Substitutions in a minibinder against an NlpC/P60 family protein

The target was an NlpC/P60 family protein from Nonomuraea pusilla, possibly a single domain of it. Its site was formed largely by loops, and mixed aromatic and histidine rings with polar and charged side chains.

Target sequence: MSKRGIPYVWGGTTDRGYDCSGLTLKAYAAAGIELPRTAEEQYNAFTRKIAWDDLKPGDLVFFHGLGHVGMISRPGYMVHAPHTGDVVKEEQLSAWRKDSFVGAVRPDRKGVERWAQIQKQRRAPAPAMPTATL

Starting minibinder, 93 residues: QSFVEQLLRILKSPNFLKDLEKEAERTKDPDFKFVLENFKRIEENPKLHKSDFAQILEFLHDKAEKAGPKDKKLYLEVIKEVKKKSKAFEKSQ

The two are predicted to dock like this:
């Protein structure tokens, strides 16, 4: 929880300020796992989804149609950067968090490596031999 | 009228963004400015709209938690209106 009190800054990924996915990105970088930049990408990078009742410390939790992400800090709590005008804080997971919950993931190195490989393939030039699309 | 009463009326209007811009300028209220800036960012960069909507919802929830019972009910209605706009925006993309 060394990041508590750091301001929310749109697009932030440093100790001068974090947005929601910038905070999770920085936290996992300290563990040697480089997450994708956005909340939606962080959710989509990992195929295994974690149920609300199975949340464990380190799990990424997503809210509001994948627009917001936090990280479980201890049972029943998350750390997150909420919005402009607020700071990084730990928050108890209340009924309204359960109501806005979209899903959760448990990042690992293999998942990040698969995501990186998928992104290279999506940016690759079209095949030289257009059999199905031409 | 309170911030939340005015915000609810504005969000239900057919030209809500224009009305929001007028109210933010008239009042100089940083809360109206915050909401306006997030909606403007949605127009400017639609690919990040989920993040801007989420910021508005987080802000409104914080307001609702600090509000007295009457205003808390109004904040919950505002939150519903913002969620409706988020859904409509996503469908238009």
């Amino acid at each position: 929880m060394s990041k508590r009190g750091i301001p929310y800054v749109w697009g932030g990924t440093t100790d001068r300020g974090y947005d929601c996915s910038g905070l999770t990105l920085k936290a996992y970088a300290a563990a040697g796992i480089e997450l994708p930049r956005t909340a939606e990408e962080q959710y989509n990078a990992f195929t295994r989804k974690i149920a609300w009742d199975d949340l464990k410390p380190g799990d990424l939790v997503f809210f509001h149609g994948l627009g917001h992400v936090g990280m479980i800090s201890r049972p029943g709590y998350m750390v997150h950067a909420p919005h402009t005008g607020d700071v990084v804080k730990e928050e108890q997971l209340s009924a309204w968090r359960k109501d806005s919950f979209v899903g959760a993931v448990r990042p690992d190195r293999k998942g990040v490596e698969r995501w990186a490989q998928i992104q290279k393939q999506r940016r690759a030039p079209a095949p030289a031999m257009p059999t199905a699309t031409l | 009228q309170s911030f939340v009463e005015q915000l609810l009326r504005i969000l239900k209007s057919p030209n809500f963004l224009k009305d929001l811009e007028k109210e933010a300028e008239r009042t100089k209220d940083p809360d109206f400015k915050f909401v306006l800036e997030n909606f403007k960012r949605i127009e400017e960069n639609p690919k990040l709209h989920k993040s801007d909507f989420a910021q508005i919802l987080e802000f409104l929830h914080d307001k609702a938690e600090k509000a007295g019972p009457k205003d808390k009910k109004l904040y919950l209605e505002v939150i519903k209106e913002v969620k409706k706009k988020s859904k409509a925006f996503e469908k238009s993309q």

Every structure and binding outcome here came from prediction, and nothing was measured experimentally.

The binder's fourth helix supplied most of the starting interface, meeting target Tyr8, Trp10, Glu40, His64, Gly67, His68, His83, Thr84, Trp96 and Arg97. The third helix and the connecting loop added contacts at target Trp10 and Thr84. Each candidate was made from the running best, initially the starting design, and compared with it.

Candidate 1 carried Glu37→Asn, at a third-helix position with no persistent target contact. The substitution was predicted to be neutral and was not kept. The asparagine also stayed clear of the target, which probably explained why removing the charge mattered little.

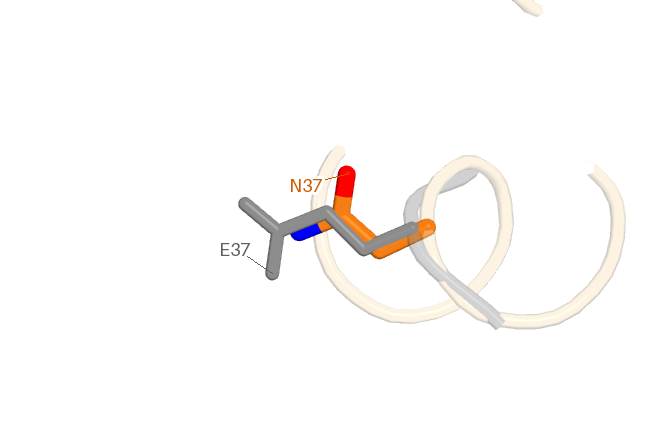
Glu37→Asn, with no target residue near enough to draw; close-ups show the old side chain in gray, the new one in orange and target residues in blue. Each close-up shows one of several predicted models, with close polar atoms joined by dashes; the text counts only contacts that most of the models share.

Candidate 2 carried Ala54→Arg/Glu58→Asp in the fourth helix. Ala54 had nestled against target His64, Gly67 and His68. Glu58 had lain against target His64, His68 and His83, hydrogen-bonding to His64 and forming a salt bridge with Arg97, despite the like charge of nearby Glu91. Predicted binding was greatly reduced, and the binder could not be placed reliably. Arginine may have been too large for the alanine's space, or aspartate too short to reach the glutamate's partners.

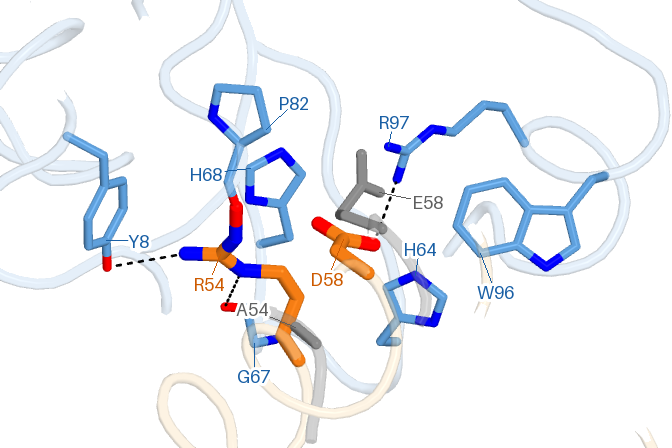
Ala54→Arg/Glu58→Asp, with target residues including His64, Gly67, His68 and Arg97.

Candidate 3 made Glu58→Phe alone, replacing the same glutamate among the target histidines and Arg97. This was predicted to be severely damaging, and no dependable bound arrangement emerged. A phenyl ring can supply neither the hydrogen bond nor the salt bridge, which suggested that this position needed the carboxylate, could not hold the bulk, or both.

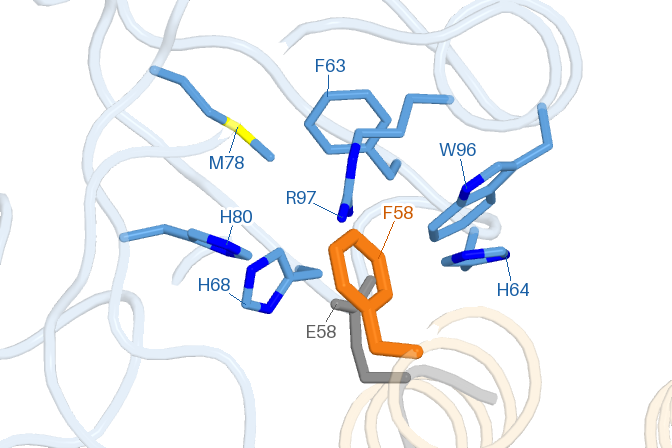
Glu58→Phe, with target residues including His64, His68, Trp96 and Arg97.

Candidate 4 introduced Ser51→Gln early in the fourth helix, where serine had rested on target Trp10. It was predicted to be strongly beneficial and became the running best. Gln51 kept that contact and added hydrogen bonds to target Tyr8 and Asp19, while binder Gln55 came off Trp10. The longer side chain apparently carried its amide, both a donor and an acceptor, to polar groups beyond serine's reach.

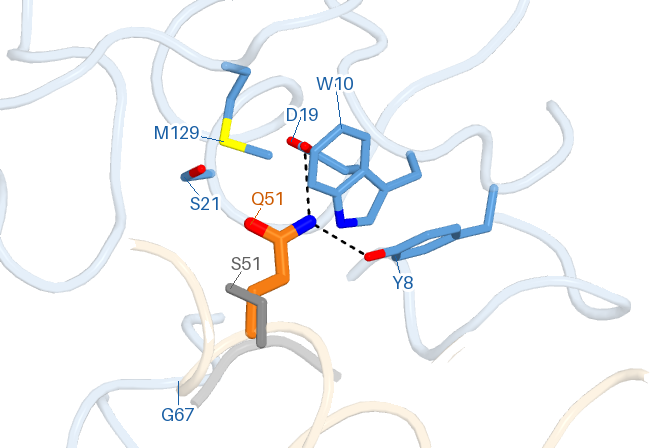
Ser51→Gln among target residues including Tyr8, Trp10 and Asp19.

Candidate 5 combined Phe34→Ala/Ala54→Pro. Phe34, in the third helix, had covered target His83 and Thr84, while Ala54 had sat against target His64, Gly67 and His68. The pair was predicted to be strongly deleterious. Ala34 made no lasting contact, and Pro54 no longer met His68. Binder Gln51 also lost its hydrogen bonds, and binder Lys50 its packing against target Glu40. Proline may have distorted the start of the fourth helix, but its effect could not be separated from removal of the aromatic ring.

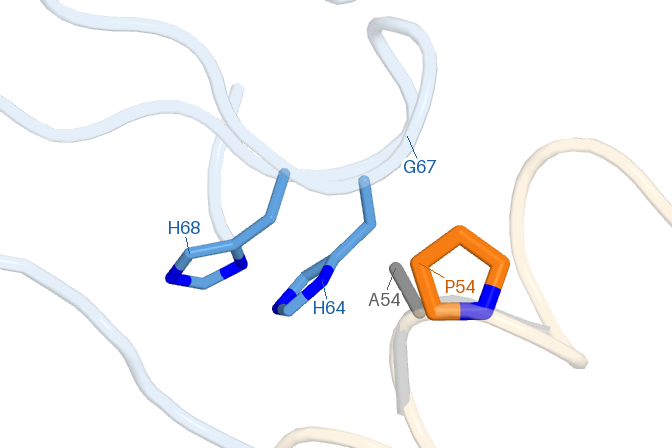
Ala54→Pro beside target His64, Gly67 and His68.

Candidate 6 carried Glu37→Asn/His61→Tyr. Glu37 had no regular target partner, and His61, in the fourth helix, had leaned on target Trp96. Predicted binding was improved, and both substitutions entered the running best. Tyr61 touched target His64 as well as Trp96, and binder Glu65 gained a hydrogen bond to Trp96. Binder Glu58 lost its packing with target His83, and binder Asp62 lost a hydrogen bond to it, now lying near target Glu91 instead of Asp86. Since Asn37 still made no contact and had been neutral alone, the larger ring at position 61 was the likelier cause.

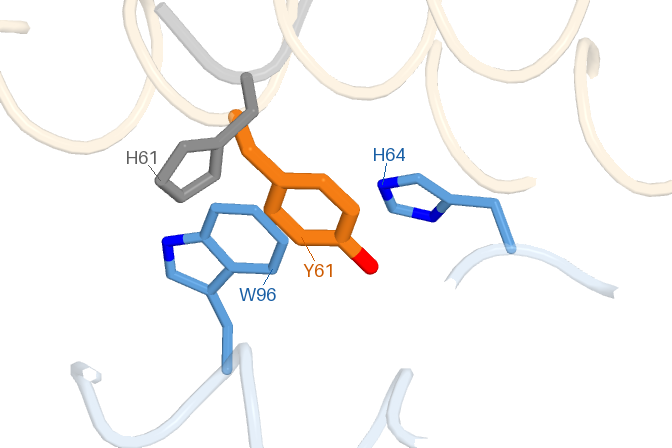
His61→Tyr beside target His64 and Trp96.

Candidate 7 made Arg41→Met/Asp52→Leu. Arg41, in the third helix, had lain against target Trp10, to which Asp52, in the fourth, was by now hydrogen-bonded. The pair was predicted to be deleterious. Both new side chains packed against Trp10, as did binder Gln55, while binder Leu48 lost contact with target Met129. A more hydrophobic surround for the tryptophan was apparently not enough, though the contacts did not single out a cause.

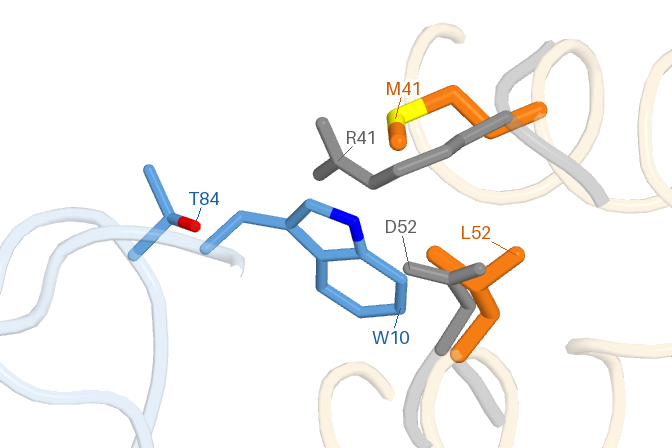
Arg41→Met/Asp52→Leu with target Trp10 and Thr84.

Candidate 8 paired Ala54→Ile/Leu57→Gln. Both original residues had touched target His64 from the fourth helix, with Ala54 also meeting Gly67 and His68. Predicted binding was sharply reduced, and the binder's position became uncertain. Branched isoleucine may have crowded a close approach to the target, and glutamine may have given up useful nonpolar packing.

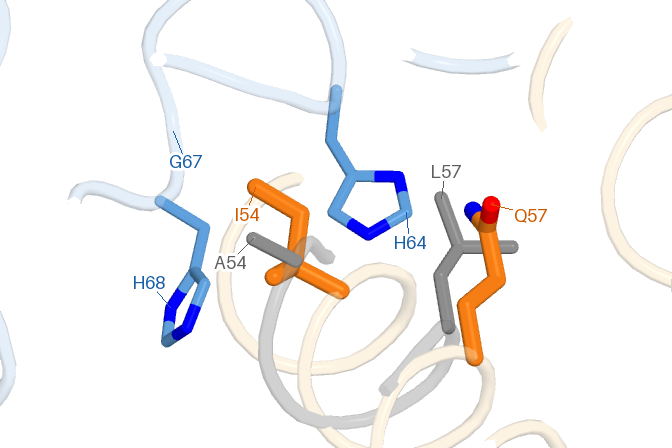
Ala54→Ile/Leu57→Gln with target His64, Gly67 and His68.

Candidate 9 carried Phe34→His, changing the ring that lay over target His83 and Thr84. It was predicted to be damaging. His34 retained only Thr84. Elsewhere, binder Glu58 regained target His83, binder Asp62 approached the like-charged target Asp86, and binder Leu48 left target Met129. The smaller, more polar ring probably covered this loop less well.

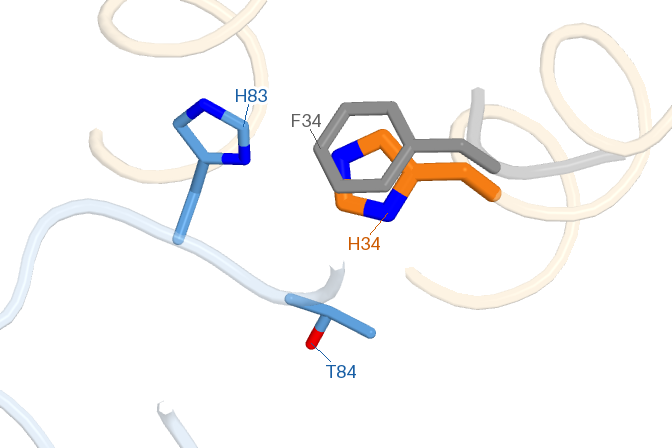
Phe34→His beside target His83 and Thr84.

Candidate 10 made Phe34→Ser/Phe59→Gln. Phe59, in the fourth helix, had shared target His83 with Phe34, which also touched Thr84. Predicted binding was reduced. Ser34 only grazed Thr84, Gln59 stayed against His83, and binder Asp62 again neared target Asp86. Loss of aromatic cover was a plausible reason, although neither substitution could be blamed individually.

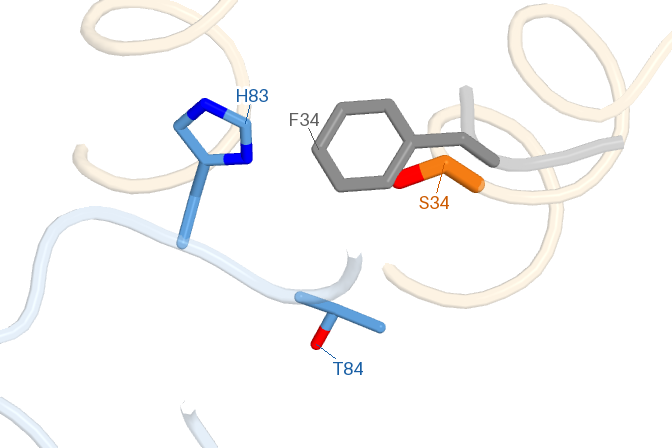
Phe34→Ser beside target His83 and Thr84.

Candidate 11 carried Asp52→Phe/Ala54→Gly, replacing the hydrogen-bond partner of target Trp10 and the methyl group facing target His64, Gly67 and His68. The pair was predicted to be tolerated, with no clear gain, and was not kept. Phe52 packed against Trp10, while Gly54 merely brushed His64 and Gly67. Binder Asn45 settled onto Trp10, binder Gln51 exchanged its packing there for a hydrogen bond, and binder Gln55 gained one to target Tyr8. Gains and losses may have cancelled, and the Asp52 hydrogen bond appeared replaceable in this setting.

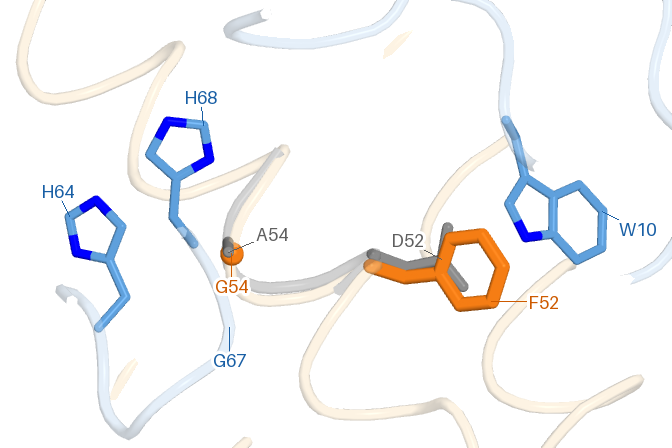
Asp52→Phe/Ala54→Gly with target Trp10, His64, Gly67 and His68.

Candidate 12 introduced Leu57→Lys where leucine had rested on target His64. The substitution was predicted to be deleterious. Lys57 still touched His64, and binder Gln51 added packing against target Asp19, so the contacts did not explain the result. A compact, uncharged side chain may simply have suited the histidine ring better.

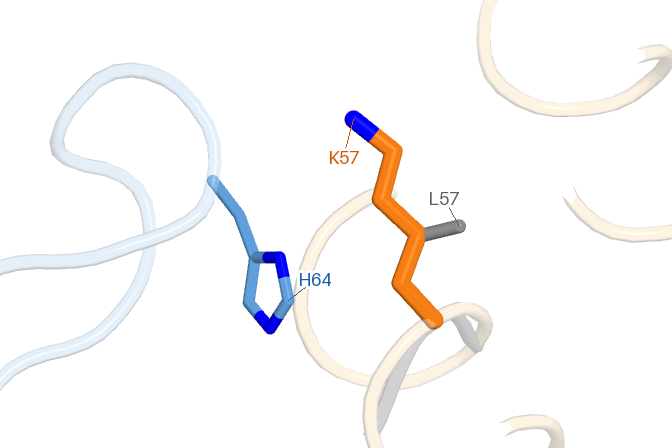
Leu57→Lys beside target His64.

Candidate 13 combined Lys50→Asn/Gln55→Met in the fourth helix. Lys50 had formed a salt bridge with target Glu40. Gln55 had packed against target Tyr8 and His83 and hydrogen-bonded to the backbone and side chain of Thr84. Predicted binding was greatly reduced. Asn50 only skimmed Glu40 and target Gly65 to Gly67, and Met55 touched Tyr8, Trp10 and His83 without bonding to Thr84. Binder Leu48 also left target Met129, and binder Asp62 shifted from target Glu91 toward Asp86. The missing salt bridge, the missing hydrogen bonds or both were the likely cause.

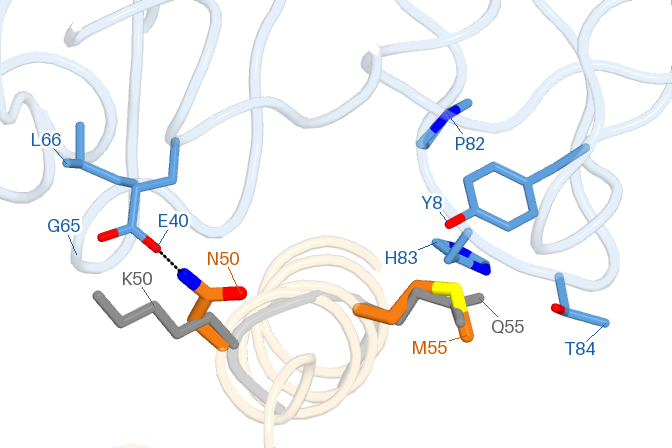
Lys50→Asn/Gln55→Met, with target residues including Tyr8, Glu40, His83 and Thr84.

Candidate 14 carried Asn45→Met/Gln55→Glu. Asn45, in the connecting loop, had made only glancing contact with target Trp10, while Gln55 had engaged target Tyr8, His83 and Thr84. The pair was predicted to be advantageous and became the running best. Met45 packed against target Trp10 and Pro130, and Glu55, nearly glutamine's shape, preserved the packing and the Thr84 hydrogen bonds. Binder Asp62 recovered its hydrogen bond to His83, though close to target Asp86. Added nonpolar contact with the polar network intact could explain the gain, but neither substitution was tested alone.

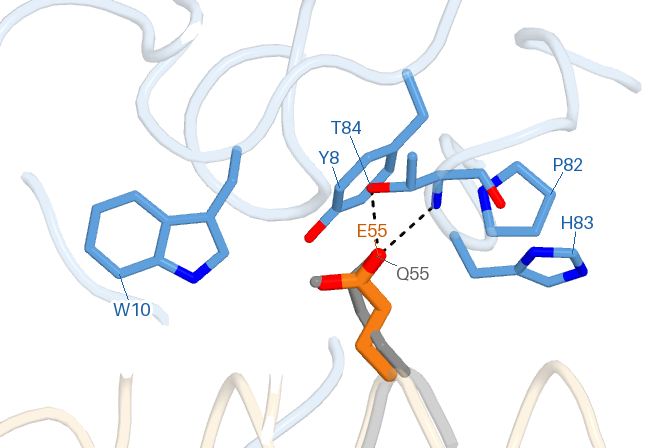
Gln55→Glu among target Tyr8, Trp10, Pro82, His83 and Thr84.

Candidate 15 made Arg41→Trp/Asp62→Val. Arg41 had lain on target Trp10, and Asp62, in the fourth helix, had bonded to target His83 near the acidic Asp86 and Glu91. This was predicted to be severely damaging, and it yielded no trustworthy complex. Any relief of charge repulsion was apparently outweighed, perhaps by the bulky indole, the lost hydrogen bond or valine's poor fit to a helix.

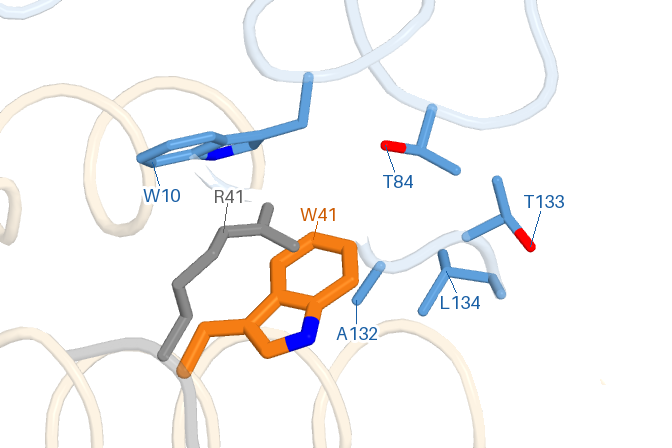
Arg41→Trp, with target residues including Trp10 and Thr84.

Candidate 16 carried Phe34→Lys/Glu58→Arg, replacing the ring on target His83 and Thr84 and the carboxylate held by target His64 and Arg97. The pair was predicted to be strongly deleterious. The binding geometry was too uncertain to assign new contacts. Reversing the charge at position 58 would set arginine against Arg97, a plausible penalty on top of losing the aromatic ring.

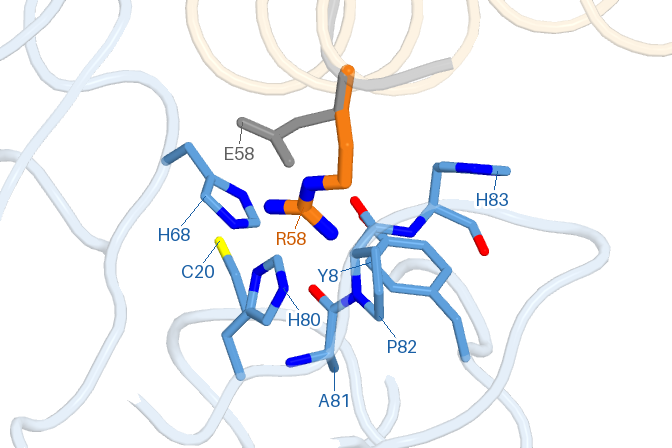
Glu58→Arg laid onto the earlier design's pose, with target residues including Tyr8, His68, His80 and His83.

Candidate 17 paired Gln51→Arg/Tyr61→Phe. Gln51 had hydrogen-bonded to target Tyr8 and Asp19 while touching Trp10, and Tyr61 had spanned target His64 and Trp96. Predicted binding was reduced. Arg51 kept Trp10 and formed a salt bridge with Asp19, but lost the Tyr8 bond and came near the positive target Arg37. Phe61 kept the tyrosine's partners, while binder Asp62 lost its bond to target His83. The salt bridge may have been a poor exchange for the amide's hydrogen bonds, although the missing tyrosine hydroxyl could also have mattered.

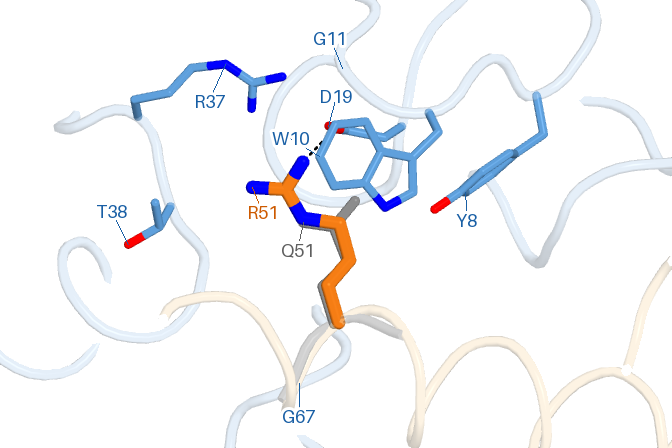
Gln51→Arg, with target residues including Tyr8, Trp10, Asp19 and Arg37.

Candidate 18 carried Ala54→Asn/Glu58→Trp. Both original residues had touched target His64 and His68, and Glu58 had paired with target Arg97. Predicted binding was greatly reduced, with no reliable placement of the binder. Enlarging both side chains while removing the carboxylate probably spoiled the fit against the histidines.

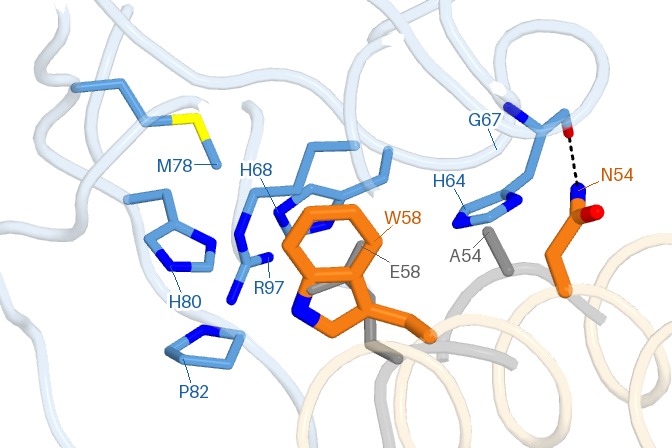
Ala54→Asn/Glu58→Trp, with target residues including His64, Gly67, His68 and Arg97.

The overall best was candidate 14, which carried Glu37→Asn/Asn45→Met/Ser51→Gln/Gln55→Glu/His61→Tyr relative to the start. Its predicted binding was greatly improved over the starting design, and its interface was modelled with confidence.

Final sequence: QSFVEQLLRILKSPNFLKDLEKEAERTKDPDFKFVLNNFKRIEEMPKLHKQDFAEILEFLYDKAEKAGPKDKKLYLEVIKEVKKKSKAFEKSQ

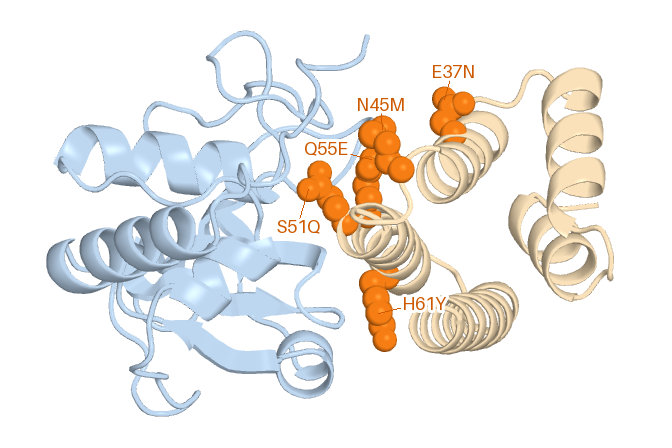
The final complex, with the target in pale blue, the binder in pale orange and side chains that differ from the start as orange spheres.

Against this target, the predictions favored a fourth helix with well-matched polar groups. These were glutamine at 51 for target Tyr8 and Asp19, glutamate or glutamine at 55 for target Thr84, and glutamate at 58 for target His64 and Arg97. Binder Lys50, opposite target Glu40, and binder Asp62, at target His83, also seemed worth keeping, though each was changed only in a pair. Around these, the predictions favored phenylalanine at 34 over target His83 and Thr84, leucine at 57 on target His64, and tyrosine at 61 across target His64 and Trp96. Binder Arg41, Met45, Leu48 and Asp52 surrounded target Trp10, while binder position 37 mattered little.

The predictions weighed most consistently against replacing binder Glu58 or putting anything larger than alanine at 54, although position 54 was never changed alone. They also disfavored polar replacements at 34 and 57, and gave no reward for exchanging hydrogen-bonding side chains for hydrophobic ones.